# Side-chain changes in a minibinder against a DUF1883 protein

The surface covered by this 63-residue minibinder consisted mostly of strands and adjoining loops on its target, a DUF1883 domain-containing protein from Pseudomonadota. It included a tyrosine-rich strand, a patch of valine, isoleucine and asparagine side chains, and loops containing pairs of prolines. All structures and binding effects described here came from computational prediction, not from measurement.

Target sequence: MTSYLKEGEMSYIHSREYLKDGNVVSVQCSHQINVLVMDDNQYSNYRNGRQYRYYGGFYKQFPANIIPPHSGYWNVVLAMPPGYSANIKHTISVLNA

Starting binder: MPKEEPKFRLAVSLEFADGTYHSQAFEFHDPFPSEEELDDMIRAAKKILAFYKKIYRERRAAQ

The predicted pose of the binder on its target:
Amino acid sequence: MTSYLKEGEMSYIHSREYLKDGNVVSVQCSHQINVLVMDDNQYSNYRNGRQYRYYGGFYKQFPANIIPPHSGYWNVVLAMPPGYSANIKHTISVLNA
Amino acid sequence: MPKEEPKFRLAVSLEFADGTYHSQAFEFHDPFPSEEELDDMIRAAKKILAFYKKIYRERRAAQ
């Protein structure tokens, strides 16, 4: 999937995934990028510019595999660092572990 | 956007010579997360390490 990401307006990719225990979020991306995995509360903070916490971080190599601490709905965000823009090819997959 | 500088970071990775690479980081902004936050991080780390062990077994079996 190809997306243009630019710092500013709608400059991130978002997917809300239900994760069963043992599921893995696996991200492939053509560019180094922040991959953030947040529950609904933290994603609400993220969207509203409040302080937030996440699993993941800045990835220089892929795949990035993230397993949150418990099952439920989790929000996966791919966001360019400040000052960067690019046409991004990515996949977000849920794998059975 | 993530804070510029996390105060605590734990990362685990599995890398094969053919360039296959799996990683996960756990980052806290606060150097003193709550006990519950730390327990959640440790639980997540245990799950990802078990997943990496499965990857190793699958790759070995495919040789």

The binder met this surface with its N-terminal loop, second strand and first helix. Each variant made one change to the baseline, meaning the best design at that point, and was ranked against it.

## The second strand and the N-terminal tip

Gln24Val, in the binder's second strand, ranked about the same as the baseline. The glutamine had rested against target Asn65 and Ile66 and hydrogen-bonded to the backbone of Ile67. Valine, which is shorter and has no amide, only grazed target Gly56 and Tyr59. The glutamine's contacts therefore seemed dispensable, but with nothing gained, Gln24 stayed.

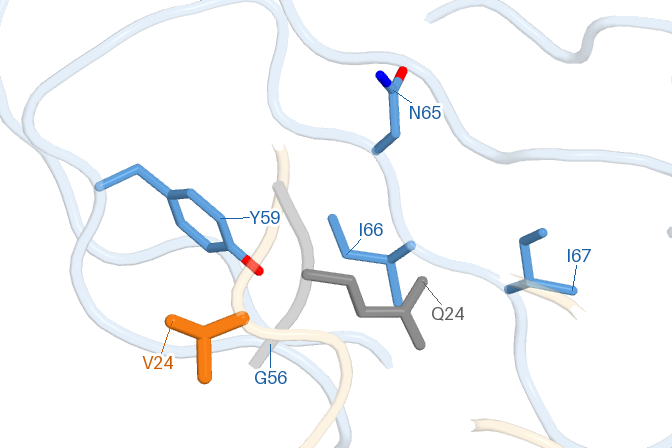
Gln24Val is shown with the old side chain in gray, the new one in orange, and target Gly56, Tyr59, Asn65, Ile66 and Ile67 in blue. In every panel, a dashed line is a polar contact in that particular model; the text counts only contacts that most of the models share.

Pro2Thr, in the N-terminal loop, made no appreciable difference to predicted binding and was not kept. Proline had lain against target Asn34, Leu36 and Tyr54, whereas threonine found no consistent partner. This suggested that the proline's packing contributed little.

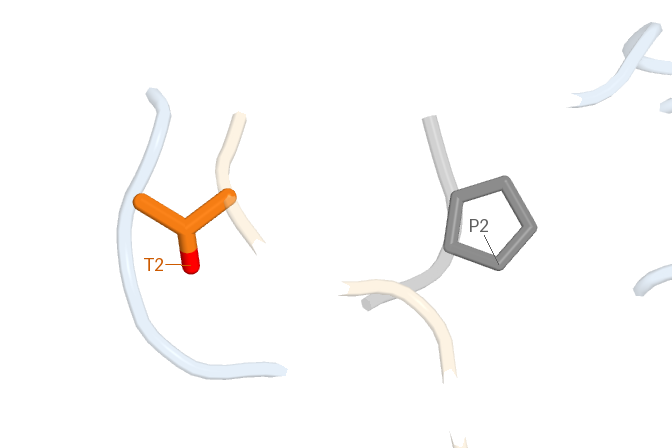
Pro2Thr is shown with the old binder superimposed on the new pose and no target residue near enough to draw.

With Gln24Lys, the binder was predicted to bind more weakly. The variant could not be placed reliably on the target, so what replaced the glutamine's contacts was unknown. Since valine had given up the hydrogen bond to target Ile67 without penalty, the likelier problem was a long, charged side chain beside the target's isoleucines. Gln24 remained.

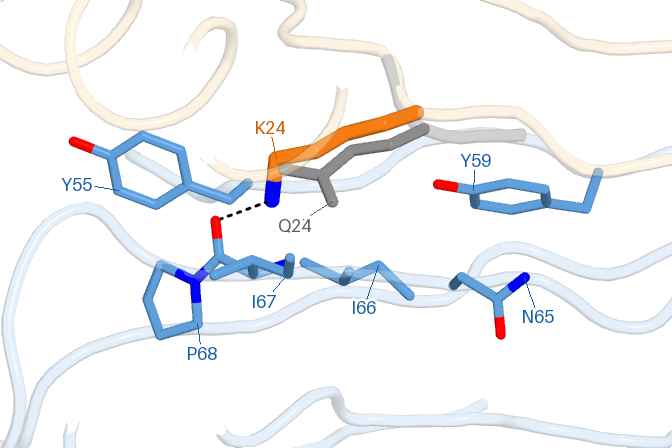
Gln24Lys is shown with target Tyr55, Tyr59 and Asn65 through Pro68.

Met1Gln left the ranking essentially unchanged. The binder's first residue had packed along the target stretch from Ala79 to Pro82 and used its backbone to hydrogen-bond to Tyr52. Glutamine made only glancing contact with target Tyr46, Tyr52 and Pro82, while binder His29 settled against target Tyr54. Either these shifts offset each other or neither mattered much, and methionine was retained.

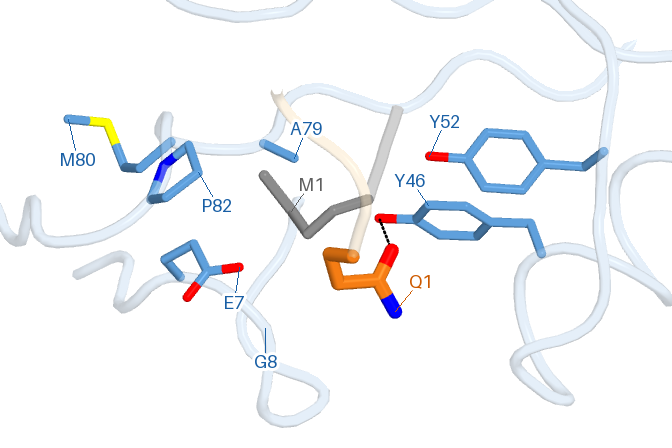
Met1Gln is shown with target residues including Tyr46, Tyr52, Ala79, Met80 and Pro82.

## The face of the first helix

Lys47Glu, a charge reversal in the binder's first helix, ranked worse and was dropped. Lysine had formed a salt bridge with target Asp21, leaned on Ile67 and hydrogen-bonded to the backbone of Pro69. No dependable pose emerged for the variant. A plausible reading was that glutamate would repel Asp21 and could not donate a hydrogen bond to a backbone carbonyl.

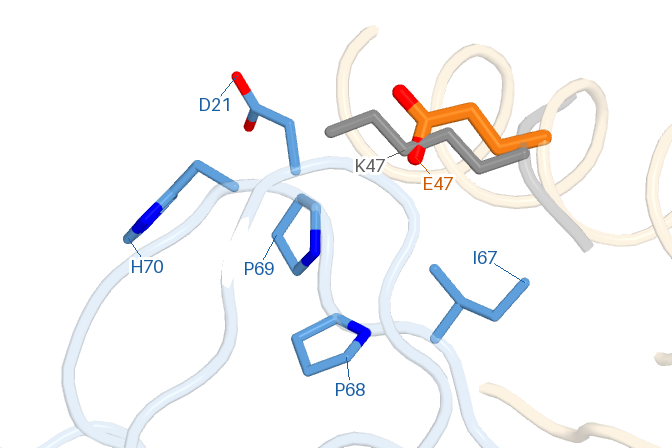
Lys47Glu is shown with target Asp21, Ile67, Pro68, Pro69 and His70.

One helical turn along, Phe51Ile was predicted to bind more weakly than the baseline. The phenylalanine ring had covered target Val24, Asn65, Ile67 and Ala97, but the isoleucine variant's placement was uncertain. Being hydrophobic was apparently not sufficient here. Isoleucine branches close to the backbone, which may have limited its reach or fitted the helix poorly, and Phe51 stayed.

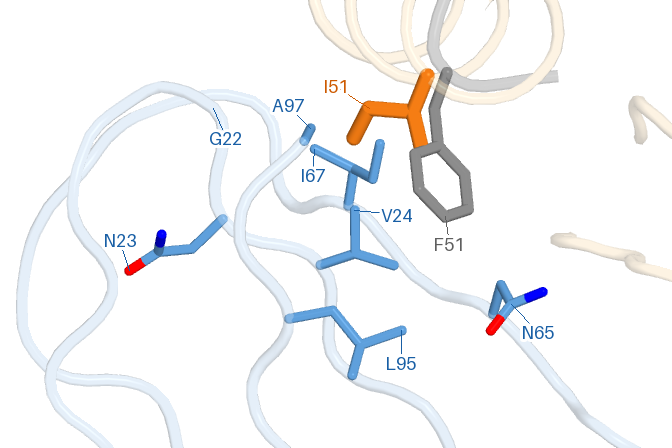
The Phe51Ile variant is overlaid on the earlier design's pose, with target residues including Val24, Asn65, Ile67 and Ala97.

The Ile48Arg variant ranked worse and was set aside. In the baseline, this helix residue had nestled against target Asn65 and Ile67. With arginine there was no trustworthy arrangement to inspect. Its bulk, and the cost of stripping water from its charge, probably made it a poor match for the nonpolar side chain of Ile67.

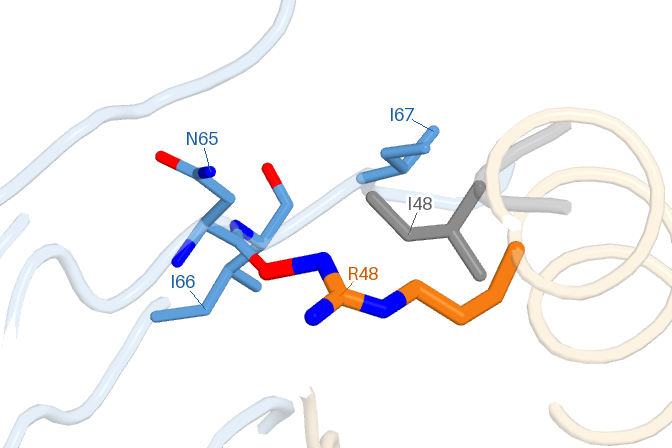
Ile48Arg is shown with target Asn65, Ile66 and Ile67.

## Around the edges of the interface

Tyr21Phe, early in the binder's second strand, ranked level with the baseline. Both rings lay against target Gln61. Because this change removed only a hydroxyl group, that group appeared to add little to predicted binding. The baseline did not change.

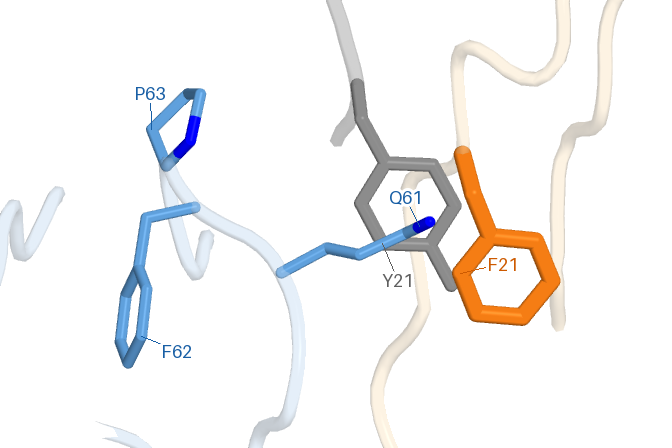
Tyr21Phe is shown with target Gln61, Phe62 and Pro63.

In the loop after that strand, His29Tyr was predicted to bind about as tightly as the baseline. Histidine had only brushed target Gln51, whereas tyrosine packed against target Tyr54 and hydrogen-bonded to it. The added contacts looked favorable and did not explain the flat result. His29 was kept.

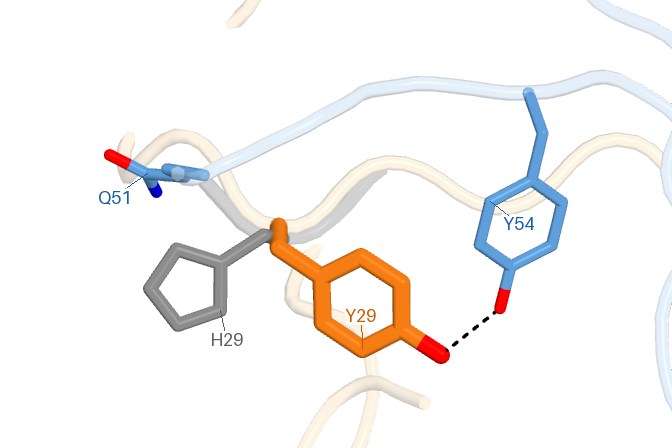
His29Tyr is shown with target Gln51 and Tyr54.

Back on the helix, Phe51Asp ranked worse. It removed the ring that had spanned target Val24, Asn65, Ile67 and Ala97, and the resulting complex was too uncertain to read contacts from. A short, charged side chain would be expected to cover this largely nonpolar patch poorly. Phenylalanine again stayed in place.

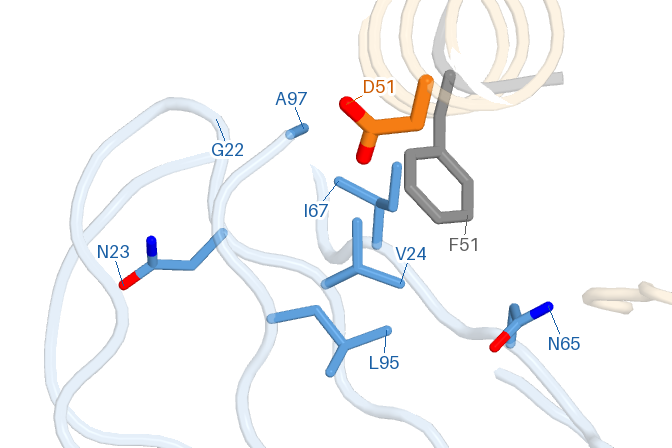
The Phe51Asp variant is superimposed on the earlier design's pose, with target residues including Val24, Asn65, Ile67 and Ala97.

Met1Gly had no clear effect on the ranking and was not carried forward. Methionine's packing along target Ala79 to Pro82 disappeared, and its backbone hydrogen bond to Tyr52 gave way to a marginal contact. Together with Met1Gln, this suggested that the binder's first side chain was not essential.

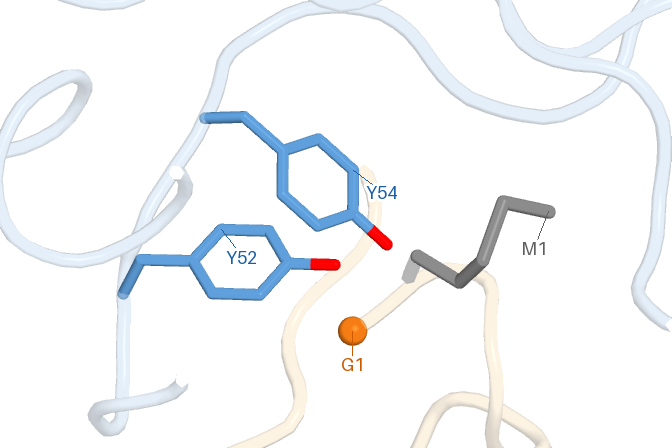
Met1Gly is shown with target Tyr52 and Tyr54, with the old binder overlaid on the new pose.

Tyr21Val was predicted to bind more tightly and became the new baseline. Valine sat against target Gln61 just as tyrosine had, so the contacts did not explain the gain. Phenylalanine had been neutral here, which pointed to size or shape more than to loss of the hydroxyl. A compact, beta-branched residue generally suits a strand and may have steadied this one.

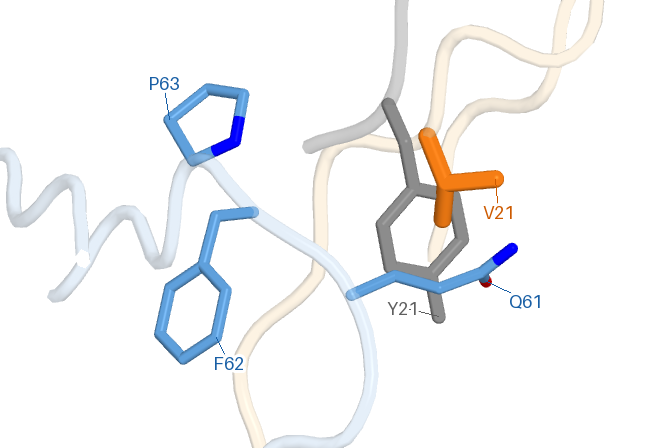
Tyr21Val is shown with target Gln61, Phe62 and Pro63.

Lys3Asn, made on the Val21 baseline, ranked far better and was carried forward. In the binder's N-terminal loop, lysine had made no lasting contact with the target. Asparagine hydrogen-bonded to target Asn34 and tucked against Pro81 and Pro82, and binder Met1 gained packing against target Tyr52. The short amide probably helped anchor the loop, since it could bond close to the backbone while giving up less freedom of motion than a lysine would.

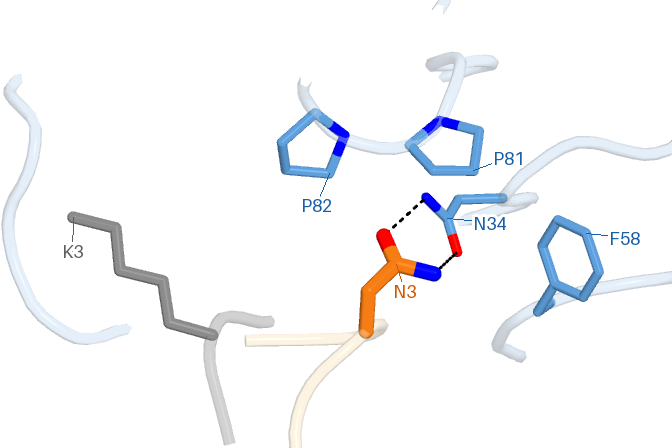
Lys3Asn is shown with target Asn34, Phe58, Pro81 and Pro82, with the old binder superimposed on the new pose.

## Beside the target's tyrosine-rich strand

Asp30Tyr, in the loop following the binder's second strand, ranked about the same as the baseline and was not adopted. Aspartate had scarcely reached target Gln51 and Arg53, while tyrosine packed against both and against Tyr52. Binder Glu27 gained backbone pairing with target Tyr54, and binder His29 gained backbone pairing and packing with target Tyr52.

There were also losses, which may have cancelled those gains. Binder Met1 and Pro2 no longer packed against target Tyr52 and Tyr54, respectively, and binder Pro31 lost its backbone hydrogen bond to target Arg53.

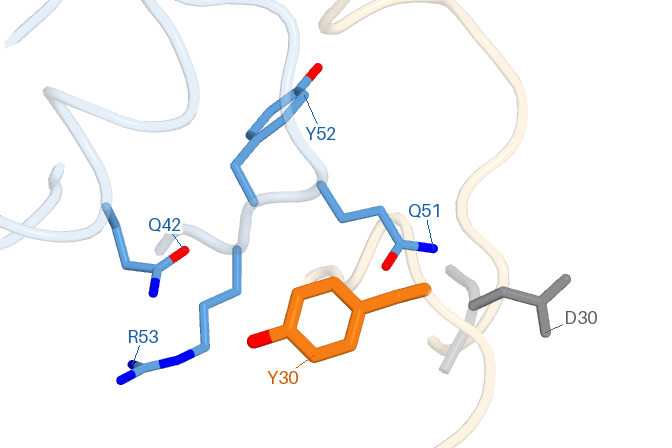
Asp30Tyr is shown with target Gln42, Gln51, Tyr52 and Arg53.

Phe28Ser, at the end of the second strand, was predicted to bind much more tightly and joined Val21 and Asn3 in the baseline. Phenylalanine had pressed against target Arg53, whereas serine only skimmed Tyr52 and Arg53. The new contacts came from its neighbors: binder Glu27 paired backbone to backbone with target Tyr54, and binder His29 packed against target Gln51 and hydrogen-bonded to it through its own backbone. Binder Met1, Pro2 and Pro31 lost the same contacts as in Asp30Tyr.

Removing the bulky ring may have let the binder's strand lie more comfortably along the target's. However, Asp30Tyr had produced a similar rearrangement without ranking better, so the backbone pairing alone did not account for so large a gain.

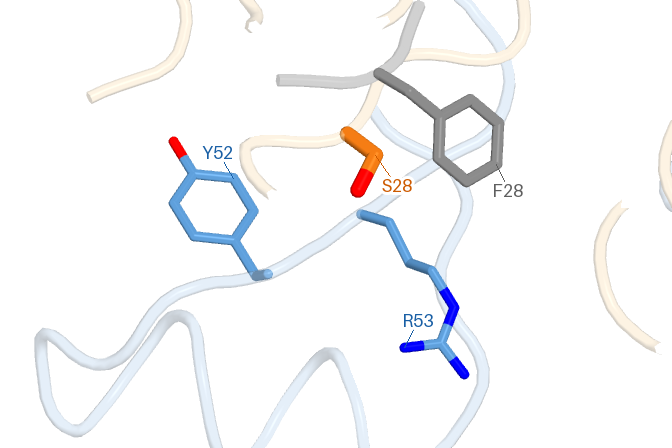
Phe28Ser is shown with target Tyr52 and Arg53.

## Helix packing and the loop before the helix

With Phe51Leu, predicted binding stayed about level. Leucine preserved the packing against target Val24, Asn65 and Ile67, losing only Ala97. Its isomer isoleucine had ranked worse, perhaps because leucine branches farther from the backbone and is more at home in a helix. The two were tried on different baselines, though, so the improved design might simply have been more forgiving. Phe51 was retained.

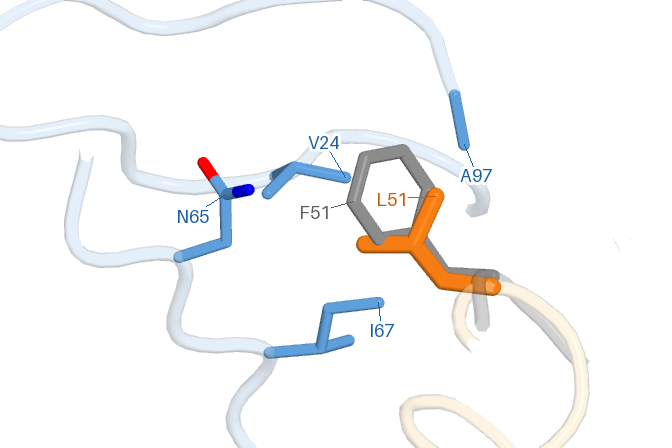
Phe51Leu is shown with target Val24, Asn65, Ile67 and Ala97.

Ile48Gln ranked worse, leaving isoleucine in the baseline. Both side chains touched target Ile67, and glutamine added a hydrogen bond to the backbone of target Asn65. That bond may not have repaid the cost of taking an amide out of water. Alongside Ile48Arg, the result suggested a preference for a nonpolar residue at this helix position.

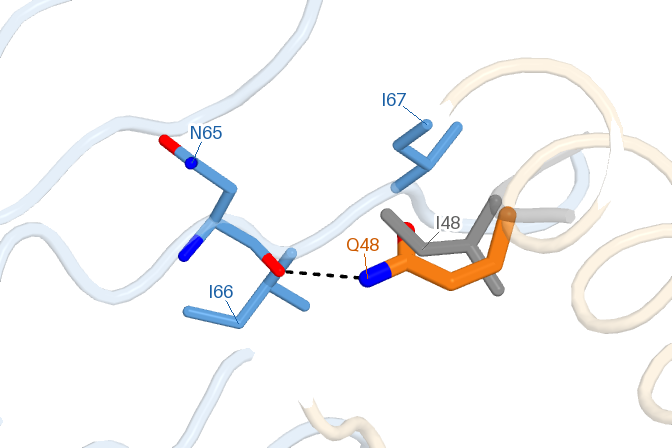
Ile48Gln is shown with target Asn65, Ile66 and Ile67.

The loop change His29Phe ranked on a par with the baseline and was not kept. Like histidine, phenylalanine packed against target Gln51 and Tyr52 and hydrogen-bonded to both through its backbone. Those bonds did not need the imidazole ring, which probably explained why another aromatic residue served equally well.

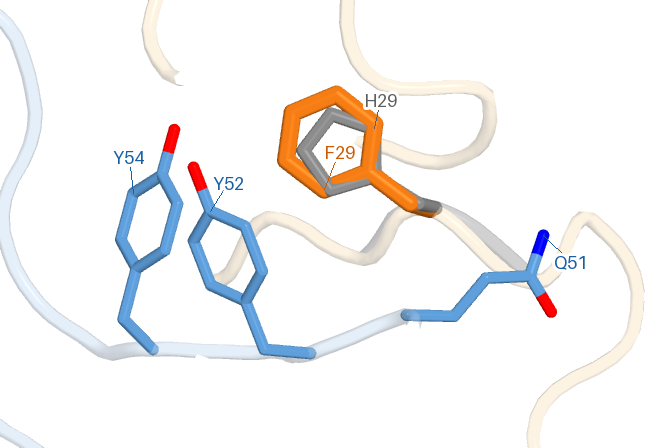
His29Phe is shown with target Gln51, Tyr52 and Tyr54.

## The whole interface

The best design combined Lys3Asn, Tyr21Val and Phe28Ser. It ranked far better than the starting binder, and its interface was predicted with confidence.

Final binder: MPNEEPKFRLAVSLEFADGTVHSQAFESHDPFPSEEELDDMIRAAKKILAFYKKIYRERRAAQ

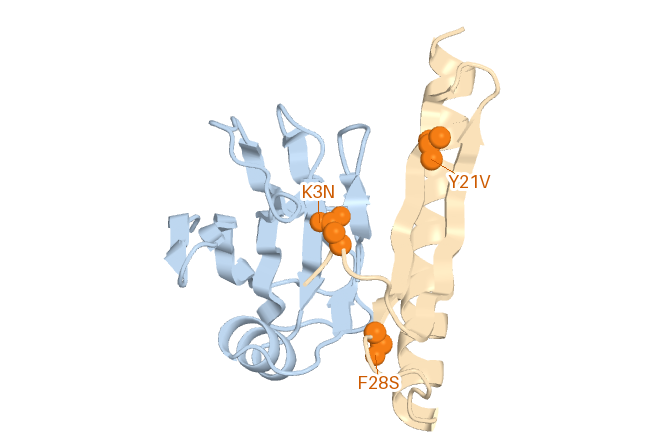
The final complex is shown with the target in pale blue, the binder in pale orange, and the side chains changed by Lys3Asn, Tyr21Val and Phe28Ser as orange spheres.

The predictions favored a binder strand running along the target's tyrosine-rich strand, with binder Ala25, Glu27 and His29 pairing through their backbones with target Gly56, Tyr54 and Tyr52. Small side chains did better than aromatic ones toward either end of the binder strand: valine at position 21, beside target Gln61, and especially serine at 28, beside target Arg53. In the N-terminal loop, asparagine was favored at position 3, where it reached target Asn34, Pro81 and Pro82.

On the helix, the predictions favored lysine at 47 opposite target Asp21, nonpolar isoleucine at 48 against target Ile67, and phenylalanine at 51 over target Val24 and Ile67, with leucine comparable in the final design. The changes tried at binder positions 1, 2, 29 and 30 made little difference, even when they added contacts. The predicted choices to avoid were lysine at 24, a negative charge at 47, a polar or charged residue at 48, and aspartate or isoleucine at 51.